# Fitting a minibinder around a phenylalanine on Spo0A

A phenylalanine sits on a loop of the target, its aromatic ring within reach of a binder, with arginines nearby. The target is a Spo0A C-terminal domain-containing protein from Fournierella sp., and the design is a helical minibinder of 93 residues. All structures, gains and losses here are computational estimates, not measurements.

Target sequence: MNEQTYEQQLDRMLAELSVSKRLFGYPMLRRAVLLVAERPALIGAVTKELYPLVAAEFGMVPHQVEGAIRRALVSAWEKGDKMVQKVYFDHTISEKRGRPTNSEFIADLAERLRSGRVF

Starting binder: QELLEKELSEEIFKAFMKELRKKAKNAKTDDEIADAGIAVMSEMDLDDIKLLLEAFLRRNPGDEELRELVESFKSGRFGNNEVTAKVFKEALQ

That ring is the target's Phe24, surrounded at the start by the binder's Ile38, Ser42, Leu46, Ile49, Phe73 and Phe78. Each candidate edits the parent sequence, meaning the best binder so far, and is compared with it.

## Helix 2 and the periphery

The first candidate pairs A39V with D63S. The binder's Ala39, on helix 2, grazes the target's Arg71, while loop residue Asp63 has no lasting target contact. The pair comes out ahead in the prediction and becomes the parent sequence. Val39 rests against Arg71, plausibly using the arginine's hydrocarbon stem as a nonpolar surface. Ser63 makes no contact, but may share the credit.

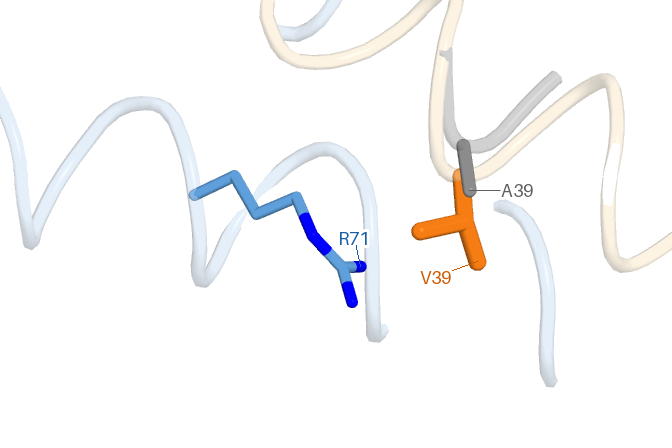
A39V beside the target's Arg71, with the old side chain gray, the new one orange and target residues blue. Only one of the repeated predictions is pictured each time, with dashes for its possible hydrogen bonds; the text follows the consensus of the predictions, so the two can differ.

D31E, I38L and M41Q all fall on helix 2. Asp31 is clear of the target, Ile38 lies against its Phe24 and Gln64, and Met41 brushes Phe24. This candidate is predicted to bind more weakly. Leu38 and Gln41 keep the same partners, and Glu31 just reaches the target's Val61, so the contacts offer little explanation.

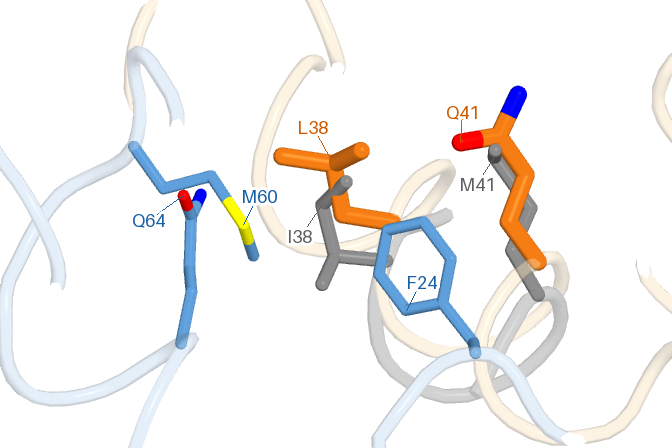
I38L and M41Q with the target's Phe24, Met60 and Gln64.

I38L and M41Q return beside Phe24, now with E90K, at a helix 5 position without target contacts. The result falls behind in the prediction. Contacts are unchanged, and suspicion rests on the shared pair without separating its members.

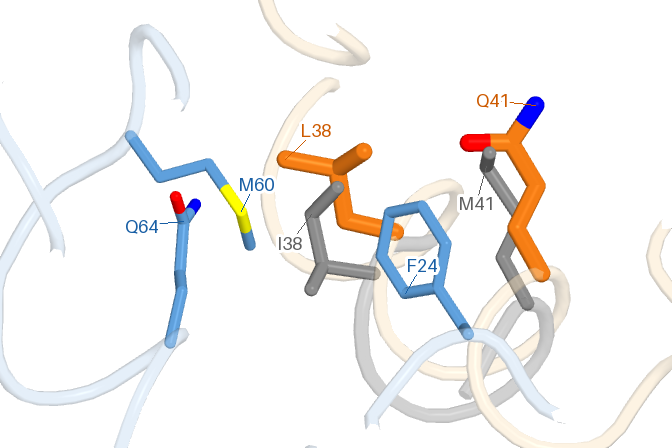
I38L and M41Q near the target's Phe24, Met60 and Gln64.

Q1S, D31E and T84L alter the N-terminus, helix 2 and helix 5, where none of the old residues steadily touches the target. Predicted binding tightens, and all three are kept. The longer Glu31 skims the target's His63, while Ser1 and Leu84 gain no partner. So faint a contact hardly explains the gain.

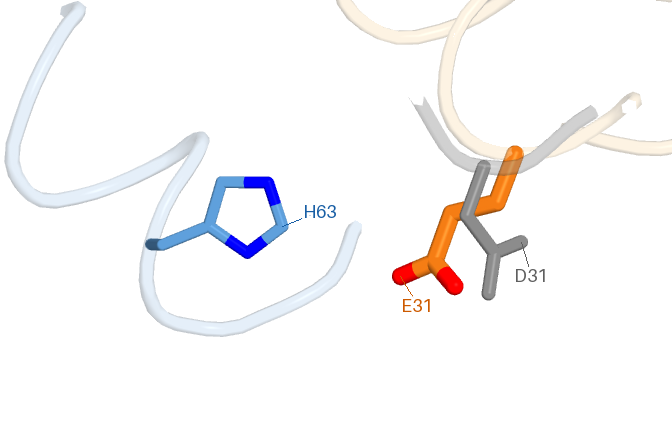
D31E beside the target's His63.

## Around Phe24 and the arginines

M44K, D45W and F78M change the binder's loops. Met44 lightly touches the target's Arg22, Leu23 and Phe24, and Asp45 forms a salt bridge with Arg22. Phe78 nestles among the target's Phe24, Pro27, Met28 and Phe58, with a backbone hydrogen bond to Phe58. The candidate comes out far behind in the prediction. Trp45 lies against Arg22 and Leu23 but cannot pair charges, and Lys44 brings positive charge near the arginine. Met78 keeps the nonpolar neighbors without the backbone bond, and the binder's Arg77 loses its bond to the target's Glu57. These polar losses probably outweigh closer contact between Met41 and Phe24.

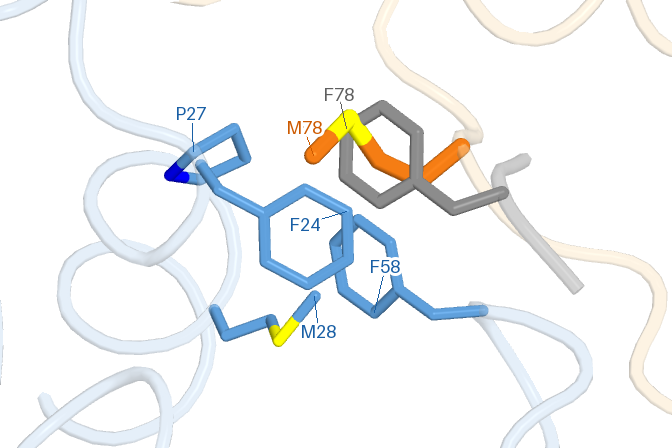
F78M among the target's Phe24, Pro27, Met28 and Phe58.

S42D replaces a helix 2 serine that touches the target's Phe24 and hydrogen-bonds to Arg71. Binding is predicted to be much weaker. Asp42 gains a salt bridge with Arg71 and contact with the target's Ala68, and the binder's Asn81 bonds to the backbone of the target's Gly59. However, Val39 loses its hold on Arg71, and Phe78 its backbone bond. Burying a carboxylate beside an aromatic ring may cost more than the bridge repays.

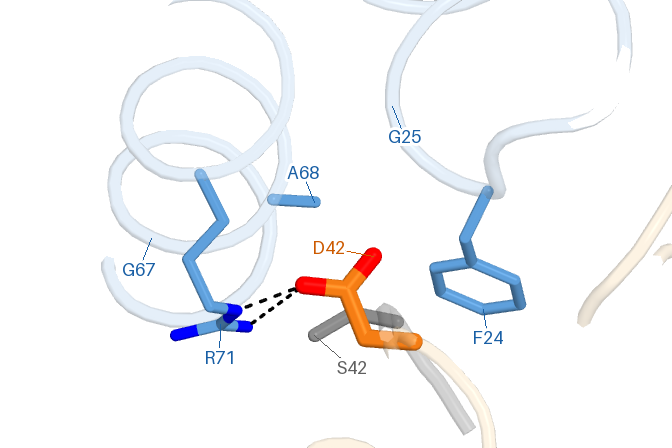
S42D with the target's Phe24, Gly25, Gly67, Ala68 and Arg71.

E31D and V39A restore starting residues where Glu31 skims the target's His63 and Val39 leans on Arg71. The prediction puts this candidate behind. Asp31 loses contact, Ala39 hardly reaches Arg71, and the binder's Gly79 loses a backbone bond to the target's Phe58. The longer side chains seem useful, at least together.

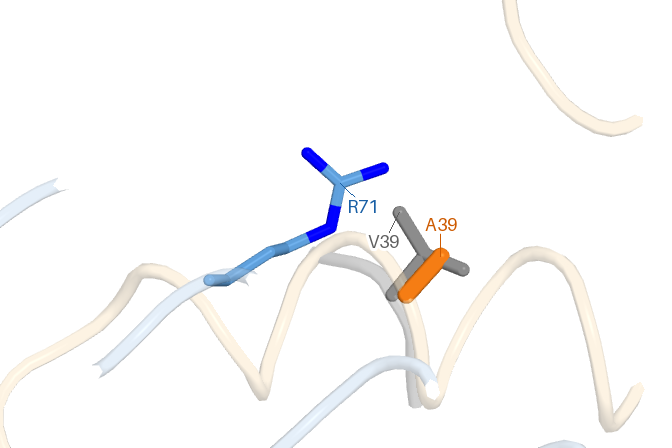
V39A beside the target's Arg71.

I49F and F78L edit Ile49, on helix 3 against the target's Phe24, and Phe78, which spans Phe24, Pro27, Met28 and Phe58. Weaker binding is predicted. Phe49 still meets Phe24, but Leu78 retains only that partner and loses the backbone bond. Met41 gains contact with Phe24 as Ile38 loses it. Leucine probably underfills the space left by Phe78, though Phe49 could also contribute.

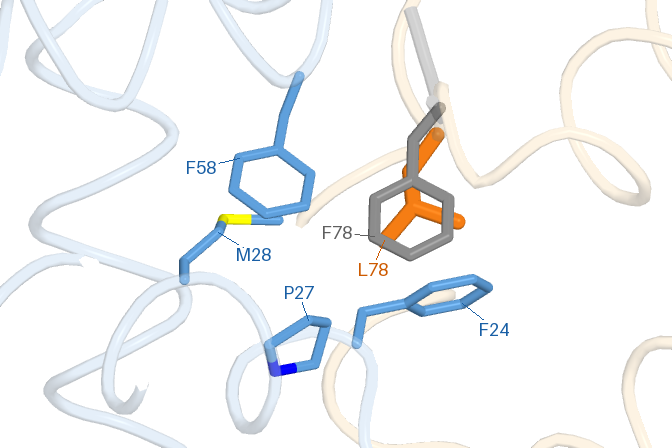
F78L with the target's Phe24, Pro27, Met28 and Phe58.

I38Q alone replaces the isoleucine lying against the target's Phe24 and Gln64. It comes out behind in the prediction. Gln38 keeps both neighbors, but the binder's Leu46 loses contact with the target's Leu23. A flexible, polar amide may fit this spot less well than isoleucine's compact hydrocarbon.

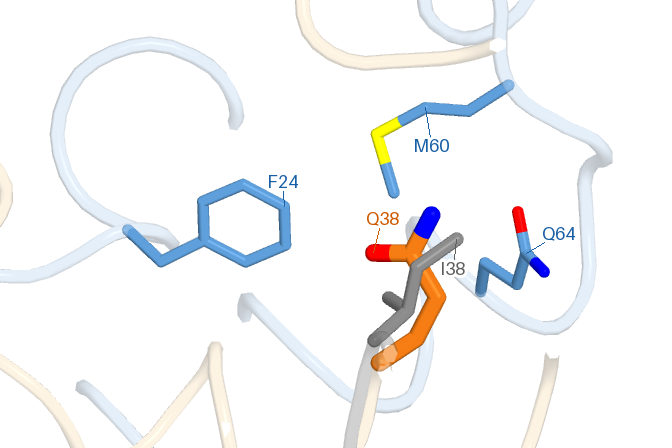
I38Q near the target's Phe24, Met60 and Gln64.

D45Y, G76V and F78I replace the aspartate paired with the target's Arg22, a loop glycine grazing its Phe58, and the ring among Phe24, Pro27, Met28 and Phe58. Predicted binding weakens sharply. Tyr45 touches Arg22 and Leu23 without a salt bridge, Val76 gains nothing, and Ile78 reaches only Phe24. Losing both charge pairing and aromatic bulk is a likely cause.

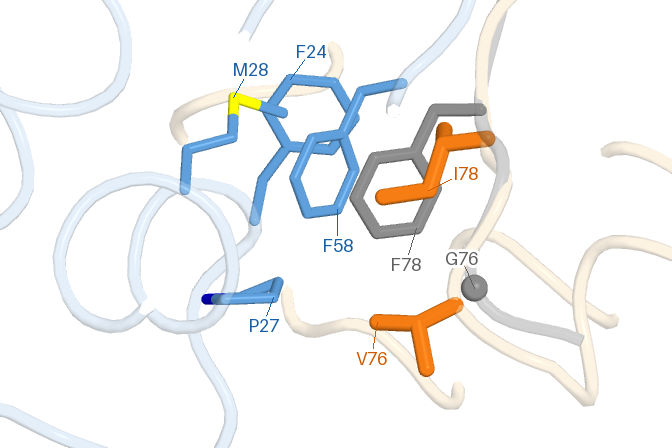
F78I and G76V with the target's Phe24, Pro27, Met28 and Phe58.

## The polar rim

E43P, D45H and N81F come next. The binder's Glu43 lies along the target's Arg71, Asp45 pairs with Arg22, and Asn81, on helix 5, brushes Val61 and Gln64. This combination lands far behind in the prediction. No reliable bound arrangement emerges, so new contacts are unknown. Proline may distort helix 2, and histidine lacks aspartate's negative charge.

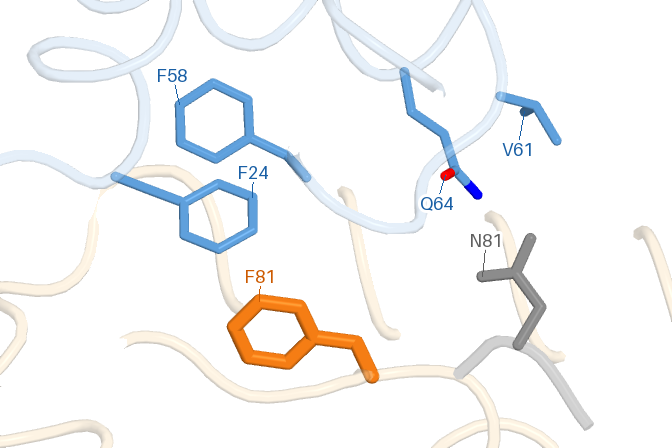
N81F, laid onto the parent sequence's pose, with the target's Phe24, Phe58, Val61 and Gln64.

D35M, D45V and L46F also reach the rim. Asp35, on helix 2, hydrogen-bonds to the target's His63 and Gln64, and Asp45 pairs with Arg22. Leu46, on helix 3, touches Arg22, Leu23 and Phe24 and bonds to Arg22 through the backbone. The candidate is predicted to bind far more weakly, and its placement is uncertain. Neither methionine nor valine can reproduce the aspartates' polar bonds, and Phe46 may crowd the target loop.

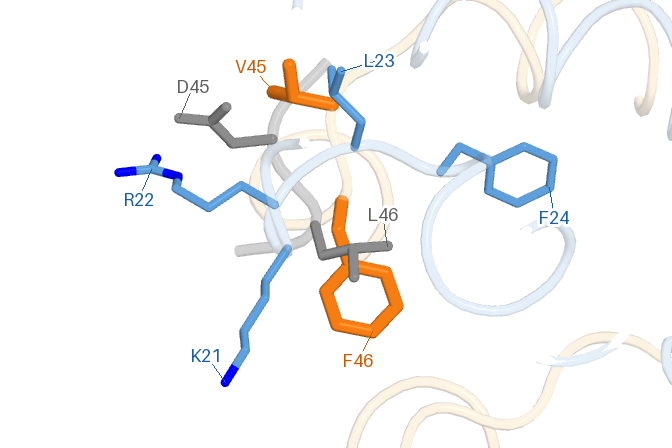
L46F and D45V with the target's Lys21, Arg22, Leu23 and Phe24.

D35W, E43I and R77Y replace the binder's partners for the target's His63 and Gln64, its Arg71, and the backbone of its Glu57, respectively. The prediction places this candidate far behind, with no trustworthy docking. Bulky, uncharged side chains probably suit these polar neighbors poorly, though no single edit can be blamed.

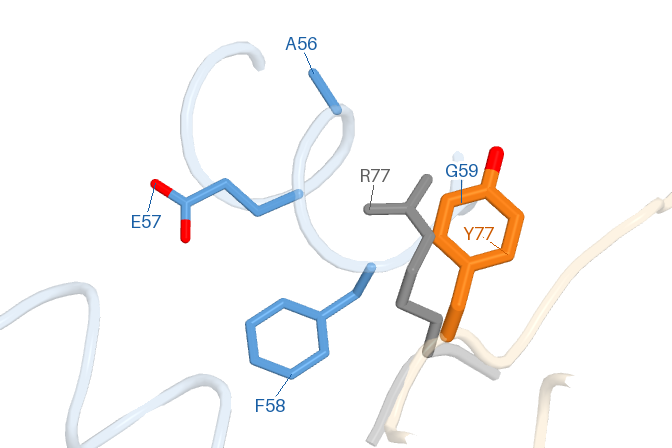
R77Y near the target's Ala56, Glu57, Phe58 and Gly59.

## The Phe24 surroundings and helix 1

M41Q by itself changes the methionine that brushes the target's Phe24. It is predicted to bind more tightly and joins the parent sequence. Gln41 makes fuller contact with the ring, perhaps laying its carbon stem against it while the amide stays in water. This points toward I38L in the earlier paired losses, although the parent sequence has since changed.

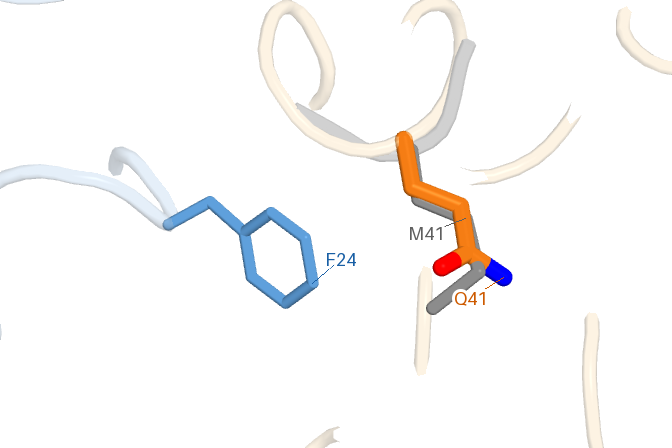
M41Q beside the target's Phe24.

L3A, I38L and V40I follow. Leu3, on helix 1, and Val40, on helix 2, have no steady target contact, while Ile38 now rests on the target's Met60 and Gln64. Much weaker binding is predicted. Leu38 trades Met60 for Phe24, and the other two remain uninvolved. Leucine's different branching may matter, but so could changes within the binder.

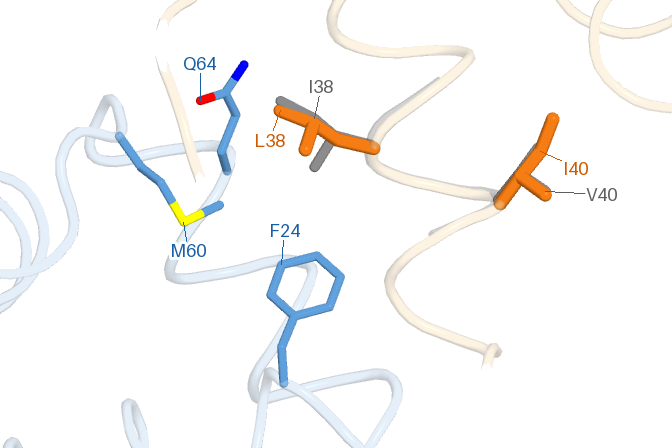
I38L and V40I with the target's Phe24, Met60 and Gln64.

E31D and F78E shorten the glutamate near the target's His63 and replace the ring among its Phe24, Pro27, Met28 and Phe58. The pair comes out far behind in the prediction, without a dependable binding pose. Placing a negative charge in that nonpolar patch is the likelier problem.

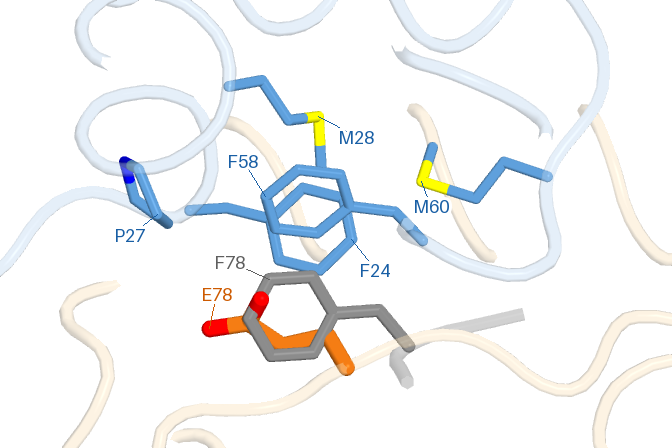
F78E among the target's Phe24, Pro27, Met28, Phe58 and Met60.

Q41M, E43D and F73Y alter Gln41 and helix 4's Phe73, both against the target's Phe24, and Glu43, along Arg71. Predicted binding drops steeply. Met41 and Tyr73 still meet Phe24, but Asp43 scarcely reaches Arg71, and the binder's Ser42 loses contact with Phe24 and Ala68. A shorter acid and an added hydroxyl may both unsettle the fit.

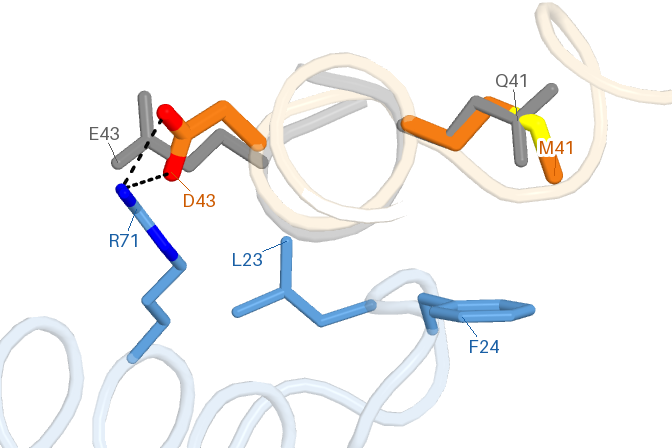
E43D and Q41M with the target's Leu23, Phe24 and Arg71.

L3A alone trims the helix 1 leucine, which has no steady target contact. It finishes far behind in the prediction. Ala3 makes no contact either, yet the binder's Arg77 and Gly79 lose their bonds to the backbone of the target's Glu57 and Phe58. Leu3 may support the fold that positions this loop, and its removal could explain much of the loss alongside I38L and V40I.

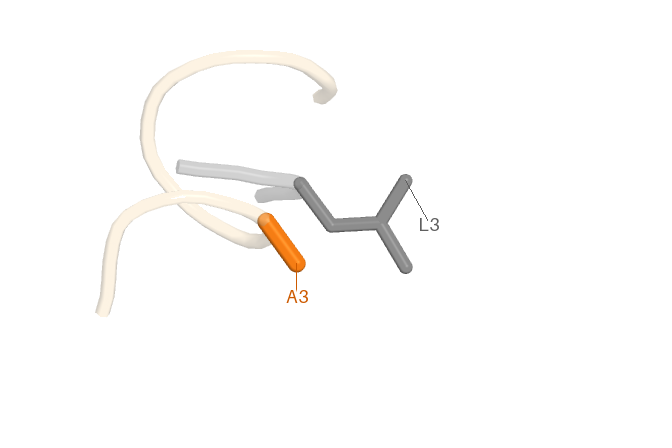
L3A, with no target residue close enough to draw.

## What this target wants

The best design is the M41Q candidate, which also carries Q1S, D31E, A39V, D63S and T84L. It comes out far ahead of the start in the prediction, with a confidently modelled interface.

Final binder: SELLEKELSEEIFKAFMKELRKKAKNAKTDEEIADAGIVVQSEMDLDDIKLLLEAFLRRNPGSEELRELVESFKSGRFGNNEVLAKVFKEALQ

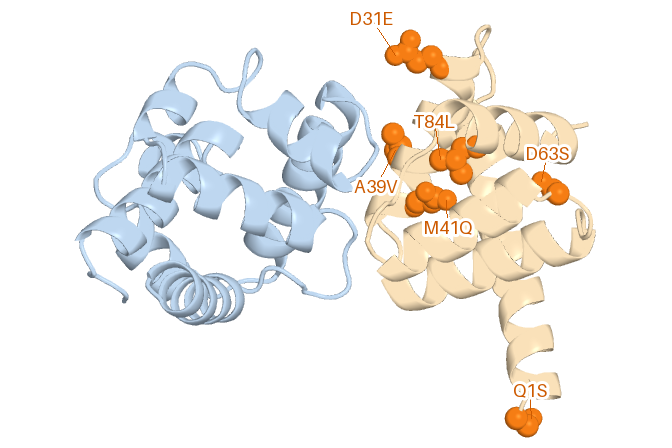
The final complex, with the target pale blue, the binder pale orange and side chains that differ from the start as orange spheres.

The predictions favor enclosing the target's Phe24 with the binder's nonpolar Leu46, Ile49, Phe73 and Phe78, joined by Gln41 and a small, neutral Ser42. Phe78 also reaches the target's Pro27, Met28 and Phe58. Every candidate replacing it falls behind, though always with other edits. At binder position 38, isoleucine is favored.

Around the rim, the favored designs keep Asp45 for the target's Arg22, Asp35 for His63 and Gln64, and Val39 and Glu43 along Arg71. The binder's Arg77, Phe78 and Gly79 hydrogen-bond to the target backbone at Glu57 and Phe58.

The predictions argue against negative charge beside Phe24, against trading the rim's polar partners for hydrophobic bulk, and against trimming Leu3, which matters without touching the target.